# Interface mutations in a minibinder against a YkgJ family cysteine cluster protein

The target was a YkgJ family cysteine cluster protein from Verrucomicrobiota, possibly one domain of it. The binder was a 68-residue helical minibinder.

Target sequence: MKPSLTDALCTRCGLCCDGSLFADVELANNDEASALEVMGLEIEDADGEDAGLLLQPCGALKGTRCSIYPHRPDCCRTFECRLLQEVKRGTVSVEIAQGKIAEALRQIERVNELIARLGAGHERLPLKERCAEALALSEEVVANPAMNRKRAELRAAMTSVERLLRETFLEQGRGRS

Starting binder sequence: SREEARREGRKEFRKLLREAKRRGLSLEEFRREVEKLRSSLSPEAYRYVLILFSLIRDDESFAFYLRQ

A model of the two together, with the target as the first chain:
Amino acid sequence: MKPSLTDALCTRCGLCCDGSLFADVELANNDEASALEVMGLEIEDADGEDAGLLLQPCGALKGTRCSIYPHRPDCCRTFECRLLQEVKRGTVSVEIAQGKIAEALRQIERVNELIARLGAGHERLPLKERCAEALALSEEVVANPAMNRKRAELRAAMTSVERLLRETFLEQGRGRS
Amino acid sequence: SREEARREGRKEFRKLLREAKRRGLSLEEFRREVEKLRSSLSPEAYRYVLILFSLIRDDESFAFYLRQ
């Protein structure tokens, strides 16, 4: 029996859960939210009667695998990123998809290294938020050419990561409006 | 704590994004709503709100955030 595409790709990826693609996940109902809270996951109440938000990086993500896989909320069970969809359609091979995942992880690692060079810590925050915080805090110290170069490198790396993630995993095309 | 302020700011910013989507706010209207949060948040939490708002540079990025 051939392993599922999810087994070949998503268990080596983690981007849908680690705060790289999303800051949170919208839950379908309060029963889902309560079940996840019992498991120790971080749920933020939504305004009014809306269901809560499962915050990312998700506490259930261990390495690149979900530790509560059989108990995932509906949105996690039904979501398929663009890359997975393309592999299922046969327009991208598994090997090419694995290469795209590896490249995305490498670029994210580069962003993390640049964040660290600015002196920022490793907070459990979505990737975009960590980058924005690092840039903002670095601007509160006395500017110098070396610091300006580090910020420019980080902005460029983050721009590249954002483009790669959007084009590979999220949307097939850009909005024009 | 700093972590608590960050969580508070992020929570209020996300709440405002959901409201902006529901109400169909323009980016300029959203900016004014962000400014109103200053009076209801600690200074450190509001600083984090401003950090998050810095991710929204133009109408295109705003539309992206509203879809999420």

Structures and outcomes alike were computed: a prediction model scored how well each interface held together, and nothing was tested in the lab.

## The site

In the starting model, the binder's helix 1 lay along an acidic stretch of the target. Arg6, Arg10, Lys11, Arg14, Lys15 and Arg18 lined up near the target's Asp24, Glu44, Ala46, Asp47, Glu123, Leu125 and Glu129. Helix 3 faced a target helix through Arg47, Tyr48, Ile51, Leu52 and Leu55, meeting Lys128, Glu129, Ala132, Glu133, Ala136 and Glu140. On helix 4, Phe64 rested on the target's Leu170. Each candidate below carried one mutation and was compared with the best design so far.

## R47K

Arg47, on helix 3, formed a salt bridge with the target's Glu140. The R47K candidate was predicted to bind about as well as the starting design, which stayed the best design so far. Lys47 kept the salt bridge to Glu140, probably because lysine carries the same positive charge.

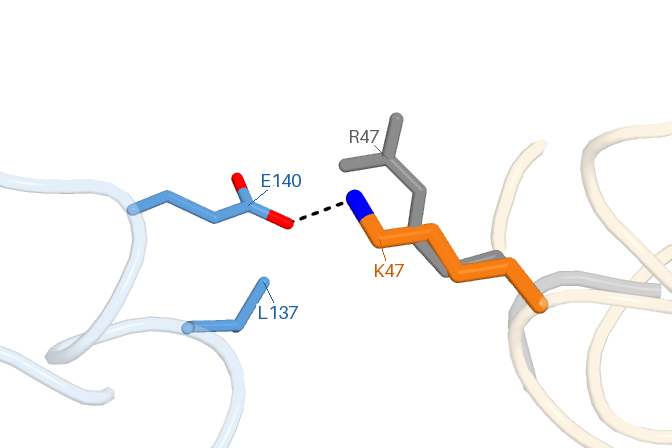
Close-up of R47K with the target's Leu137 and Glu140; the old side chain is gray, the new one orange and the target's residues blue. Dashes in these pictures mark polar contacts in a single prediction; only those that persist from model to model count as bonds in the text.

## R18I

Arg18, towards the end of helix 1, packed against the target's Ala46. Replacing it with isoleucine removed a positive charge and left a branched, greasy side chain. R18I underperformed in silico and was not kept. The model did not settle on a reliable arrangement, so there were no new contacts to interpret, and the cause of the loss remained open.

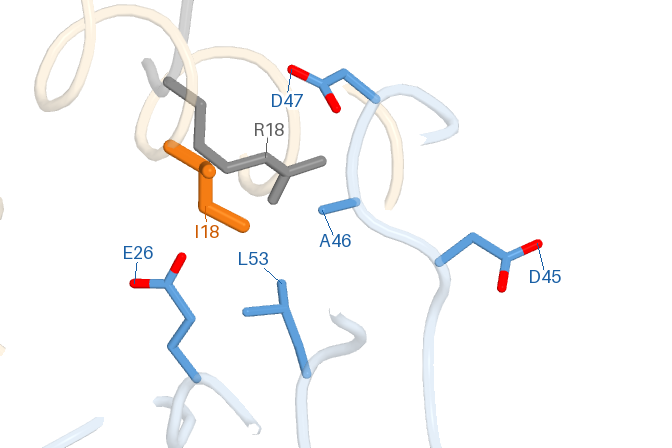
Close-up of R18I with the target's Glu26, Asp45, Ala46, Asp47 and Leu53.

## R14L

Arg14, in the middle of helix 1, packed on the target's Asp24 and formed salt bridges with Asp24 and Glu44. R14L was less likely to bind, by the model, and the starting design was retained. Again no dependable pose emerged. Leucine has no charge with which to answer those two acids, which may account for the predicted loss.

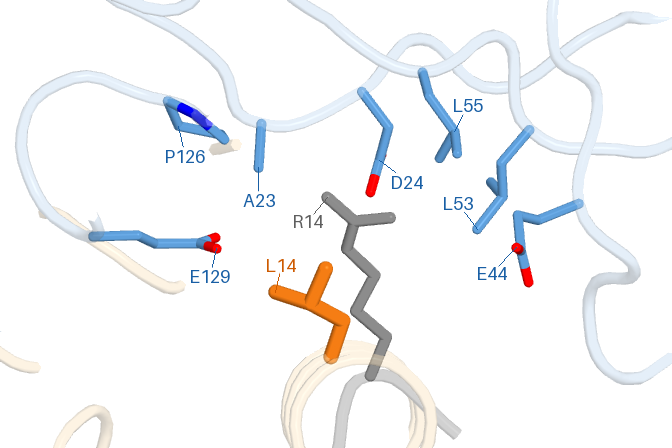
Close-up of R14L with the target's Ala23, Asp24, Glu44, Leu53, Leu55, Pro126 and Glu129.

## L52N

Leu52, on helix 3, packed against the target's Glu129, an oily side chain beside a charged one. With L52N the predicted affinity was higher, and this candidate became the best design so far. Asn52 itself made only slight contact with Glu129 and Ala132. The whole pose shifted: Arg10 now packed on Leu125, Lys15 formed a salt bridge with Asp47, and Arg18 formed one with Asp24, while Arg14 lost its salt bridge to Asp24 and Tyr48 its hydrogen bond to Glu129. A polar side chain may suit the neighbourhood of Glu129 better than leucine, but the shift prevents a firm assignment.

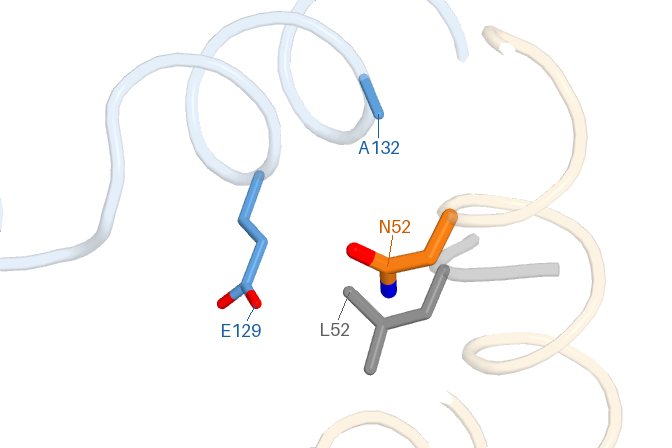
Close-up of L52N with the target's Glu129 and Ala132.

## R18F

In the new pose, Arg18 formed a salt bridge with the target's Asp24 and packed on Glu26 and Leu53. R18F put a large aromatic ring there instead. The modelled interaction became far weaker, and the L52N design was kept. Phe18 held no consistent contact with the target. Arg6 gained packing on Leu125 and Arg14 regained its salt bridge with Asp24, but Phe64 lost its packing on Leu165. The likely reason is that a bulky, uncharged ring was a poor match for this acidic edge.

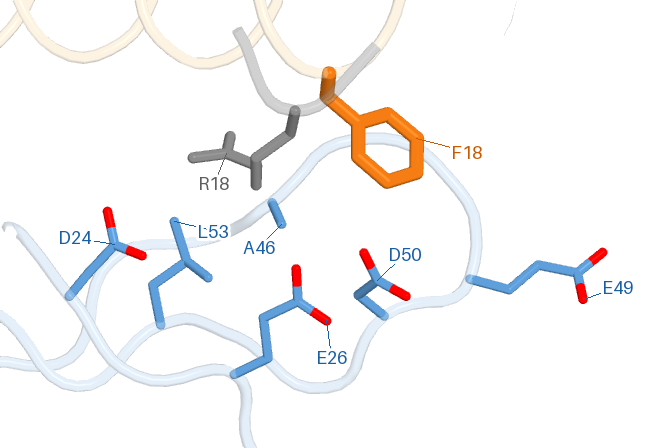
Close-up of R18F with the target's Asp24, Glu26, Ala46, Glu49, Asp50 and Leu53.

## E60M

Glu60, on helix 4, formed salt bridges with the target's Arg163 and Arg166, although it also sat near the like-charged Glu167. E60M exchanged that acid for a neutral, flexible side chain. A large predicted loss followed, and the L52N design remained the reference. Met60 found no lasting partner on the target, and the pose shifted. Arg6 packed on Leu125, Arg10 reached Glu44 and Arg47 packed on Leu137, but Arg6 lost its salt bridge with Glu123, and Arg10 and Lys11 lost their packing on Leu125 and Glu44 respectively. Losing the negative charge opposite two arginines probably mattered most.

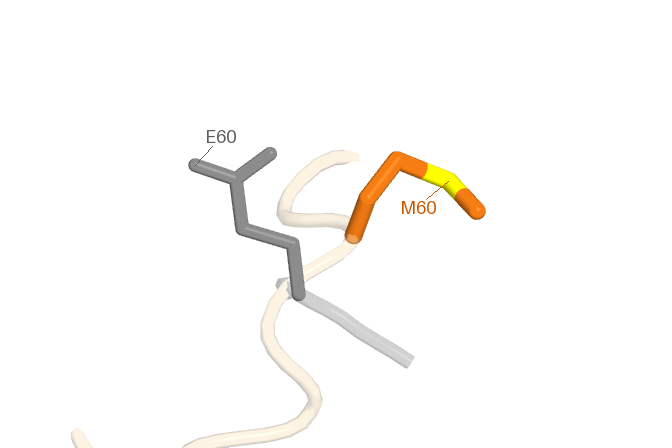
Close-up of E60M, with the old binder laid onto the new pose; no target residue is close enough to be drawn.

## F64M

Phe64, on helix 4, packed against the target's Lys128, Glu162, Leu165, Arg166 and Leu170. F64M kept a hydrophobic side chain but removed the ring. The candidate was predicted to bind less well, so phenylalanine stayed. Met64 touched only Arg166, and as the pose shifted, Arg18 lost its salt bridge with Asp24 and the binder's Leu55 its packing on Cys131. The aromatic ring may have filled this pocket in a way methionine could not.

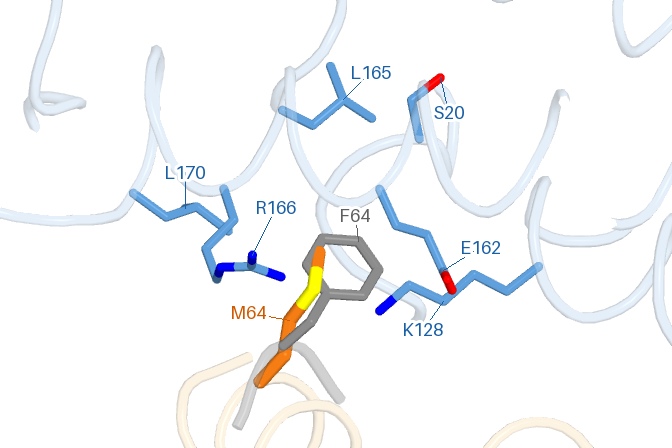
Close-up of F64M with the target's Ser20, Lys128, Glu162, Leu165, Arg166 and Leu170.

## L55G

The binder's Leu55, on helix 3, packed on the target's Lys128, Cys131 and Ala132. L55G removed the side chain altogether. In silico, the candidate outperformed the L52N design and replaced it as the best design so far. Gly55 made only a glancing contact with Glu162. The contacts do not explain this predicted gain, since packing was lost and nothing visible replaced it.

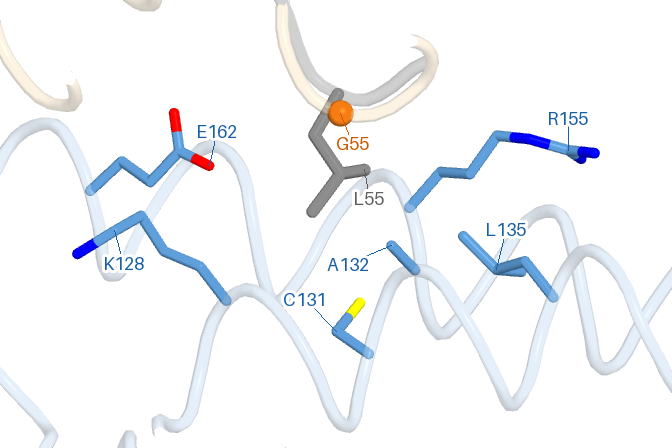
Close-up of L55G with the target's Lys128, Cys131, Ala132, Leu135, Arg155 and Glu162.

## Y65W

Tyr65, near the end of helix 4, packed on the target's Lys128. Y65W exchanged one aromatic side chain for a larger one. The model rated this interaction stronger, and the mutation was carried forward. Trp65 still packed on Lys128 and now also covered Glu129 and Ala132. Elsewhere, Arg10 lost its salt bridge with Glu129 and Ile51 its packing on Ala132. The wider reach of tryptophan is a plausible source of the improvement.

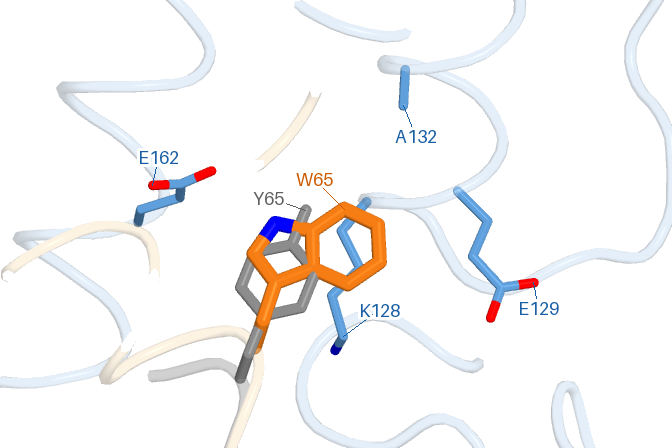
Close-up of Y65W with the target's Lys128, Glu129, Ala132 and Glu162.

## R18V

Position 18 was revisited in the improved design, where Arg18 formed a salt bridge with the target's Asp24. R18V replaced it with a small hydrophobic side chain. Predicted affinity was essentially unchanged, and Arg18 was retained. Val18 packed on Glu26 and Leu53. Arg10 regained its salt bridge with Glu129 and lost its packing on Leu125; Arg14 gained a salt bridge with Glu44 and packing on the target's Leu55, and gave up Ala23. Binder Glu12 also moved away from the like-charged Asp47. These exchanges may have offset the lost charge.

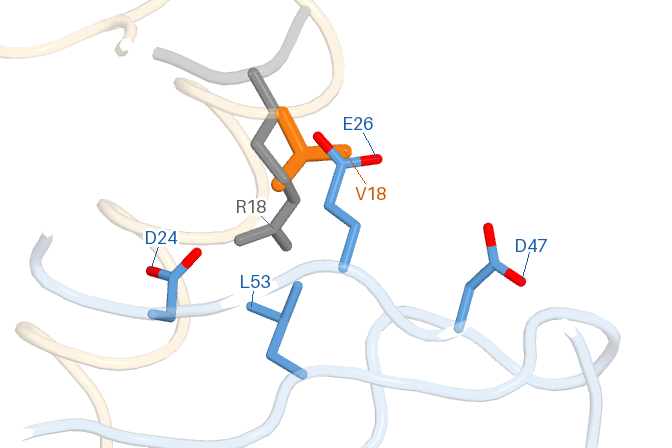
Close-up of R18V with the target's Asp24, Glu26, Asp47 and Leu53.

## Q68S

Gln68, the binder's last residue, had no steady contact with the target. Q68S shortened this polar side chain. The candidate was more likely to bind, by the model, and became the best design so far. Ser68 formed a backbone-to-backbone hydrogen bond with Ala23 and another hydrogen bond to Lys128. Arg10 also gained a salt bridge with Glu129, and Arg14 gained salt bridges with Asp24 and Glu44 while losing its packing on Ala23. A smaller polar residue may have let the chain end sit closer to the target.

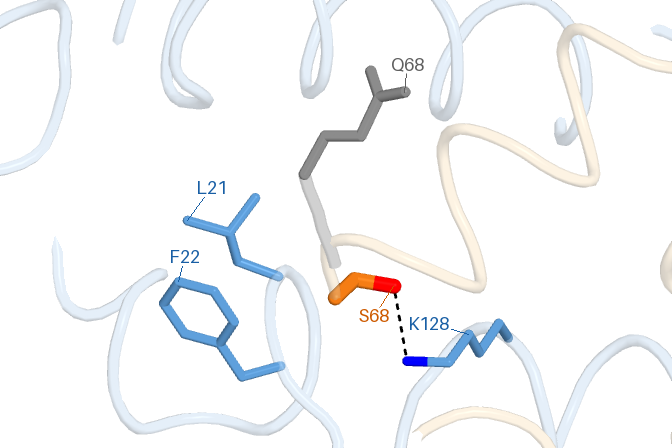
Close-up of Q68S, with the old binder laid onto the new pose and the target's Leu21, Phe22 and Lys128 drawn.

## F64Y

Phe64 still packed on the target's Lys128, Glu162, Leu165 and Leu170. F64Y kept the ring and added a hydroxyl group. The model saw no meaningful difference, and Phe64 stayed. Tyr64 packed on Lys128, Met158, Glu162 and Leu165, and its side chain formed a hydrogen bond to the backbone of Ser20, while contact with Leu170 was lost. Retaining an aromatic ring probably explains why the change was tolerated here.

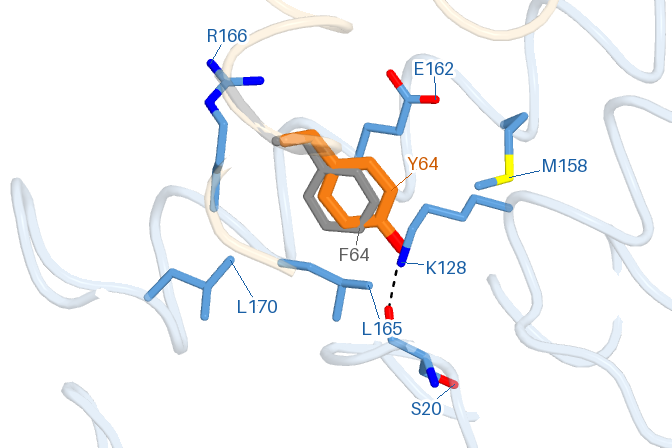
Close-up of F64Y with the target's Ser20, Lys128, Met158, Glu162, Leu165, Arg166 and Leu170.

## A63L

Ala63, on helix 4, only grazed the target's Arg166. A63L offered a larger hydrophobic side chain. The predicted interaction held level, and alanine was kept. Leu63 made no stable contact, so its extra bulk bought nothing visible. Nearby, Glu60 lost its salt bridge with Arg163.

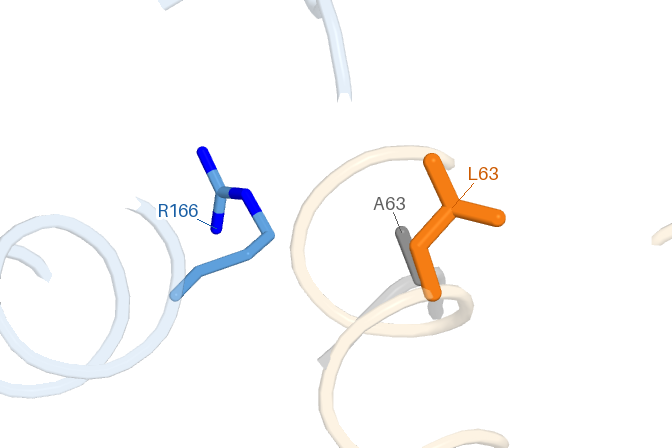
Close-up of A63L with the target's Arg166.

## R22Y

Arg22, near the end of helix 1, had no steady contact with the target. R22Y swapped its charge for an aromatic ring. Predicted binding barely moved, and Arg22 remained. Tyr22 did not engage the target either, which fits the flat result, although Glu60 lost its salt bridge with Arg166.

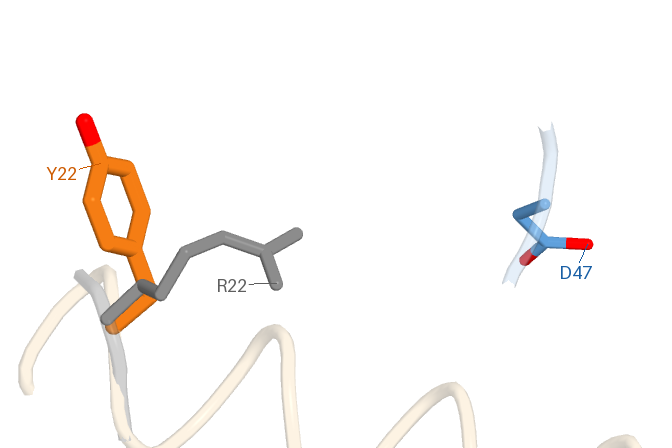
Close-up of R22Y with the target's Asp47.

## R18K

Arg18 again formed a salt bridge with the target's Asp24. R18K preserved the positive charge on a different side chain. The candidate matched the best design so far without surpassing it, and arginine was kept. Lys18 formed salt bridges with Asp24 and Glu26 and packed on Glu26 and Leu53. Arg14 also packed on Leu53, and Ser68 made a backbone hydrogen bond to Lys128. Conserved charge is the simplest explanation for the similar result.

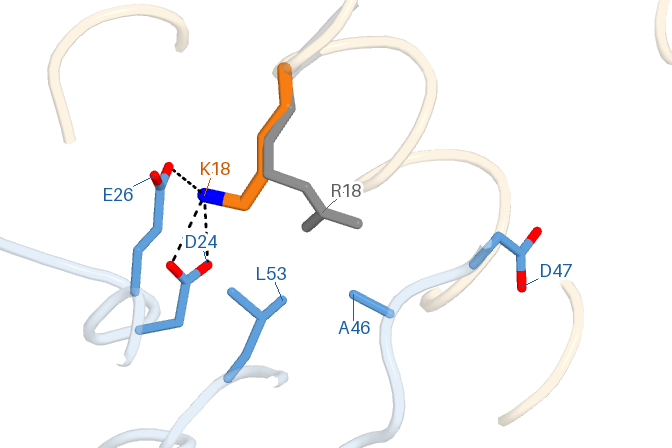
Close-up of R18K with the target's Asp24, Glu26, Ala46, Asp47 and Leu53.

## R57Y

Arg57, in the loop before helix 4, formed a hydrogen bond to the target's Thr159 and a salt bridge with Glu162. R57Y traded this charged side chain for an aromatic one. It brought a predicted loss, and Arg57 was retained. Tyr57 packed on Arg155 instead, and Glu60 lost its backbone hydrogen bond to Arg166. Tyrosine cannot replace the salt bridge to Glu162, a likely contributor to the weaker result.

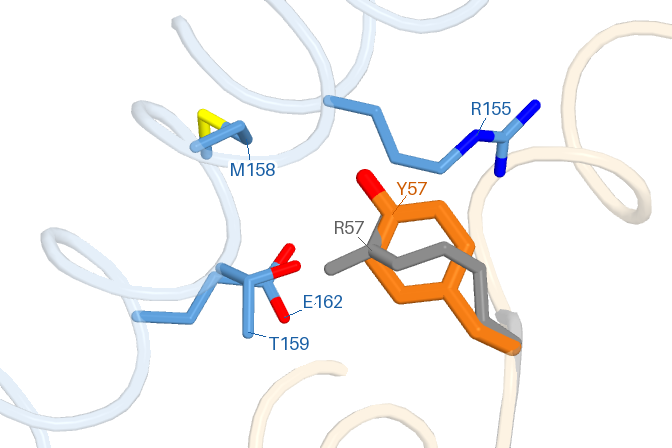
Close-up of R57Y with the target's Arg155, Met158, Thr159 and Glu162.

## K11R

Lys11, on helix 1, packed on the target's Glu44. K11R kept the positive charge. Predicted affinity stayed about level, and lysine was left in place. Arg11 still packed on Glu44, and its side chain added a hydrogen bond to the backbone of Asp45 and a salt bridge with Asp47. Those extra contacts did not register as a clear gain, and the model gives no obvious reason why.

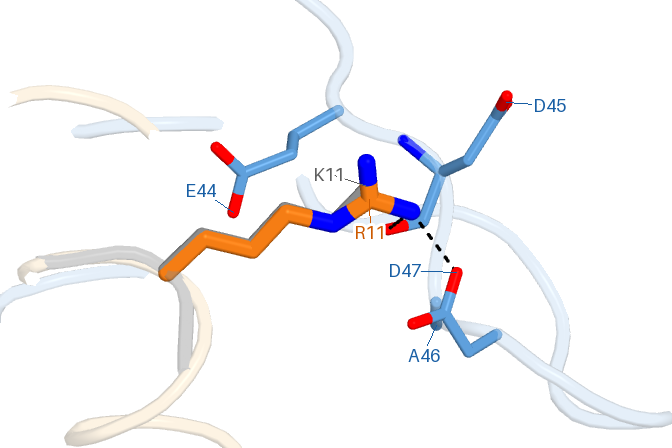
Close-up of K11R with the target's Glu44, Asp45, Ala46 and Asp47.

## The resulting design

The best design overall was the Q68S candidate, which combined L52N, L55G, Y65W and Q68S. Its predicted affinity was far higher than that of the starting design, and its modelled interface was confident.

Final binder sequence: SREEARREGRKEFRKLLREAKRRGLSLEEFRREVEKLRSSLSPEAYRYVLINFSGIRDDESFAFWLRS

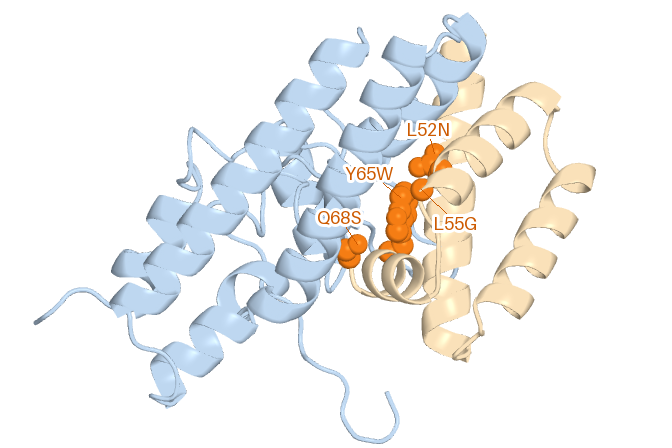
The whole final complex, with the target in pale blue, the binder in pale orange and the side chains that differ from the start as orange spheres.

## What this target wants from a binder

The predictions favor a positively charged helix 1 against the target's acidic patch. In the final model, Arg6, Arg10, Arg14, Lys15 and Arg18 formed salt bridges there with Asp24, Asp47, Glu44, Glu123, Glu129 and Glu133. Only some of these positions were tested. Arg14 is best kept charged, judging from the single leucine trial. At position 18, arginine and lysine performed alike and valine was tolerated, whereas isoleucine did worse and phenylalanine much worse; charge is therefore a safe choice rather than a proven requirement, and a large ring is best avoided. Lysine and arginine were interchangeable at positions 11 and 47.

On the other side the charges reverse. An acid at position 60 is favored opposite the target's Arg163 and Arg166, while Arg57 is preferred over tyrosine near Glu162. Position 64 calls for an aromatic ring, either phenylalanine or tyrosine, rather than methionine, and position 65 favors tryptophan over tyrosine.

More grease was not generally better. Asparagine was preferred to leucine at position 52 and glycine to leucine at position 55, though the contacts leave the second unexplained. At the chain end, serine was favored over glutamine. Changes at positions 22 and 63 had little predicted effect, so effort is better spent on the charged contacts and the aromatic pair.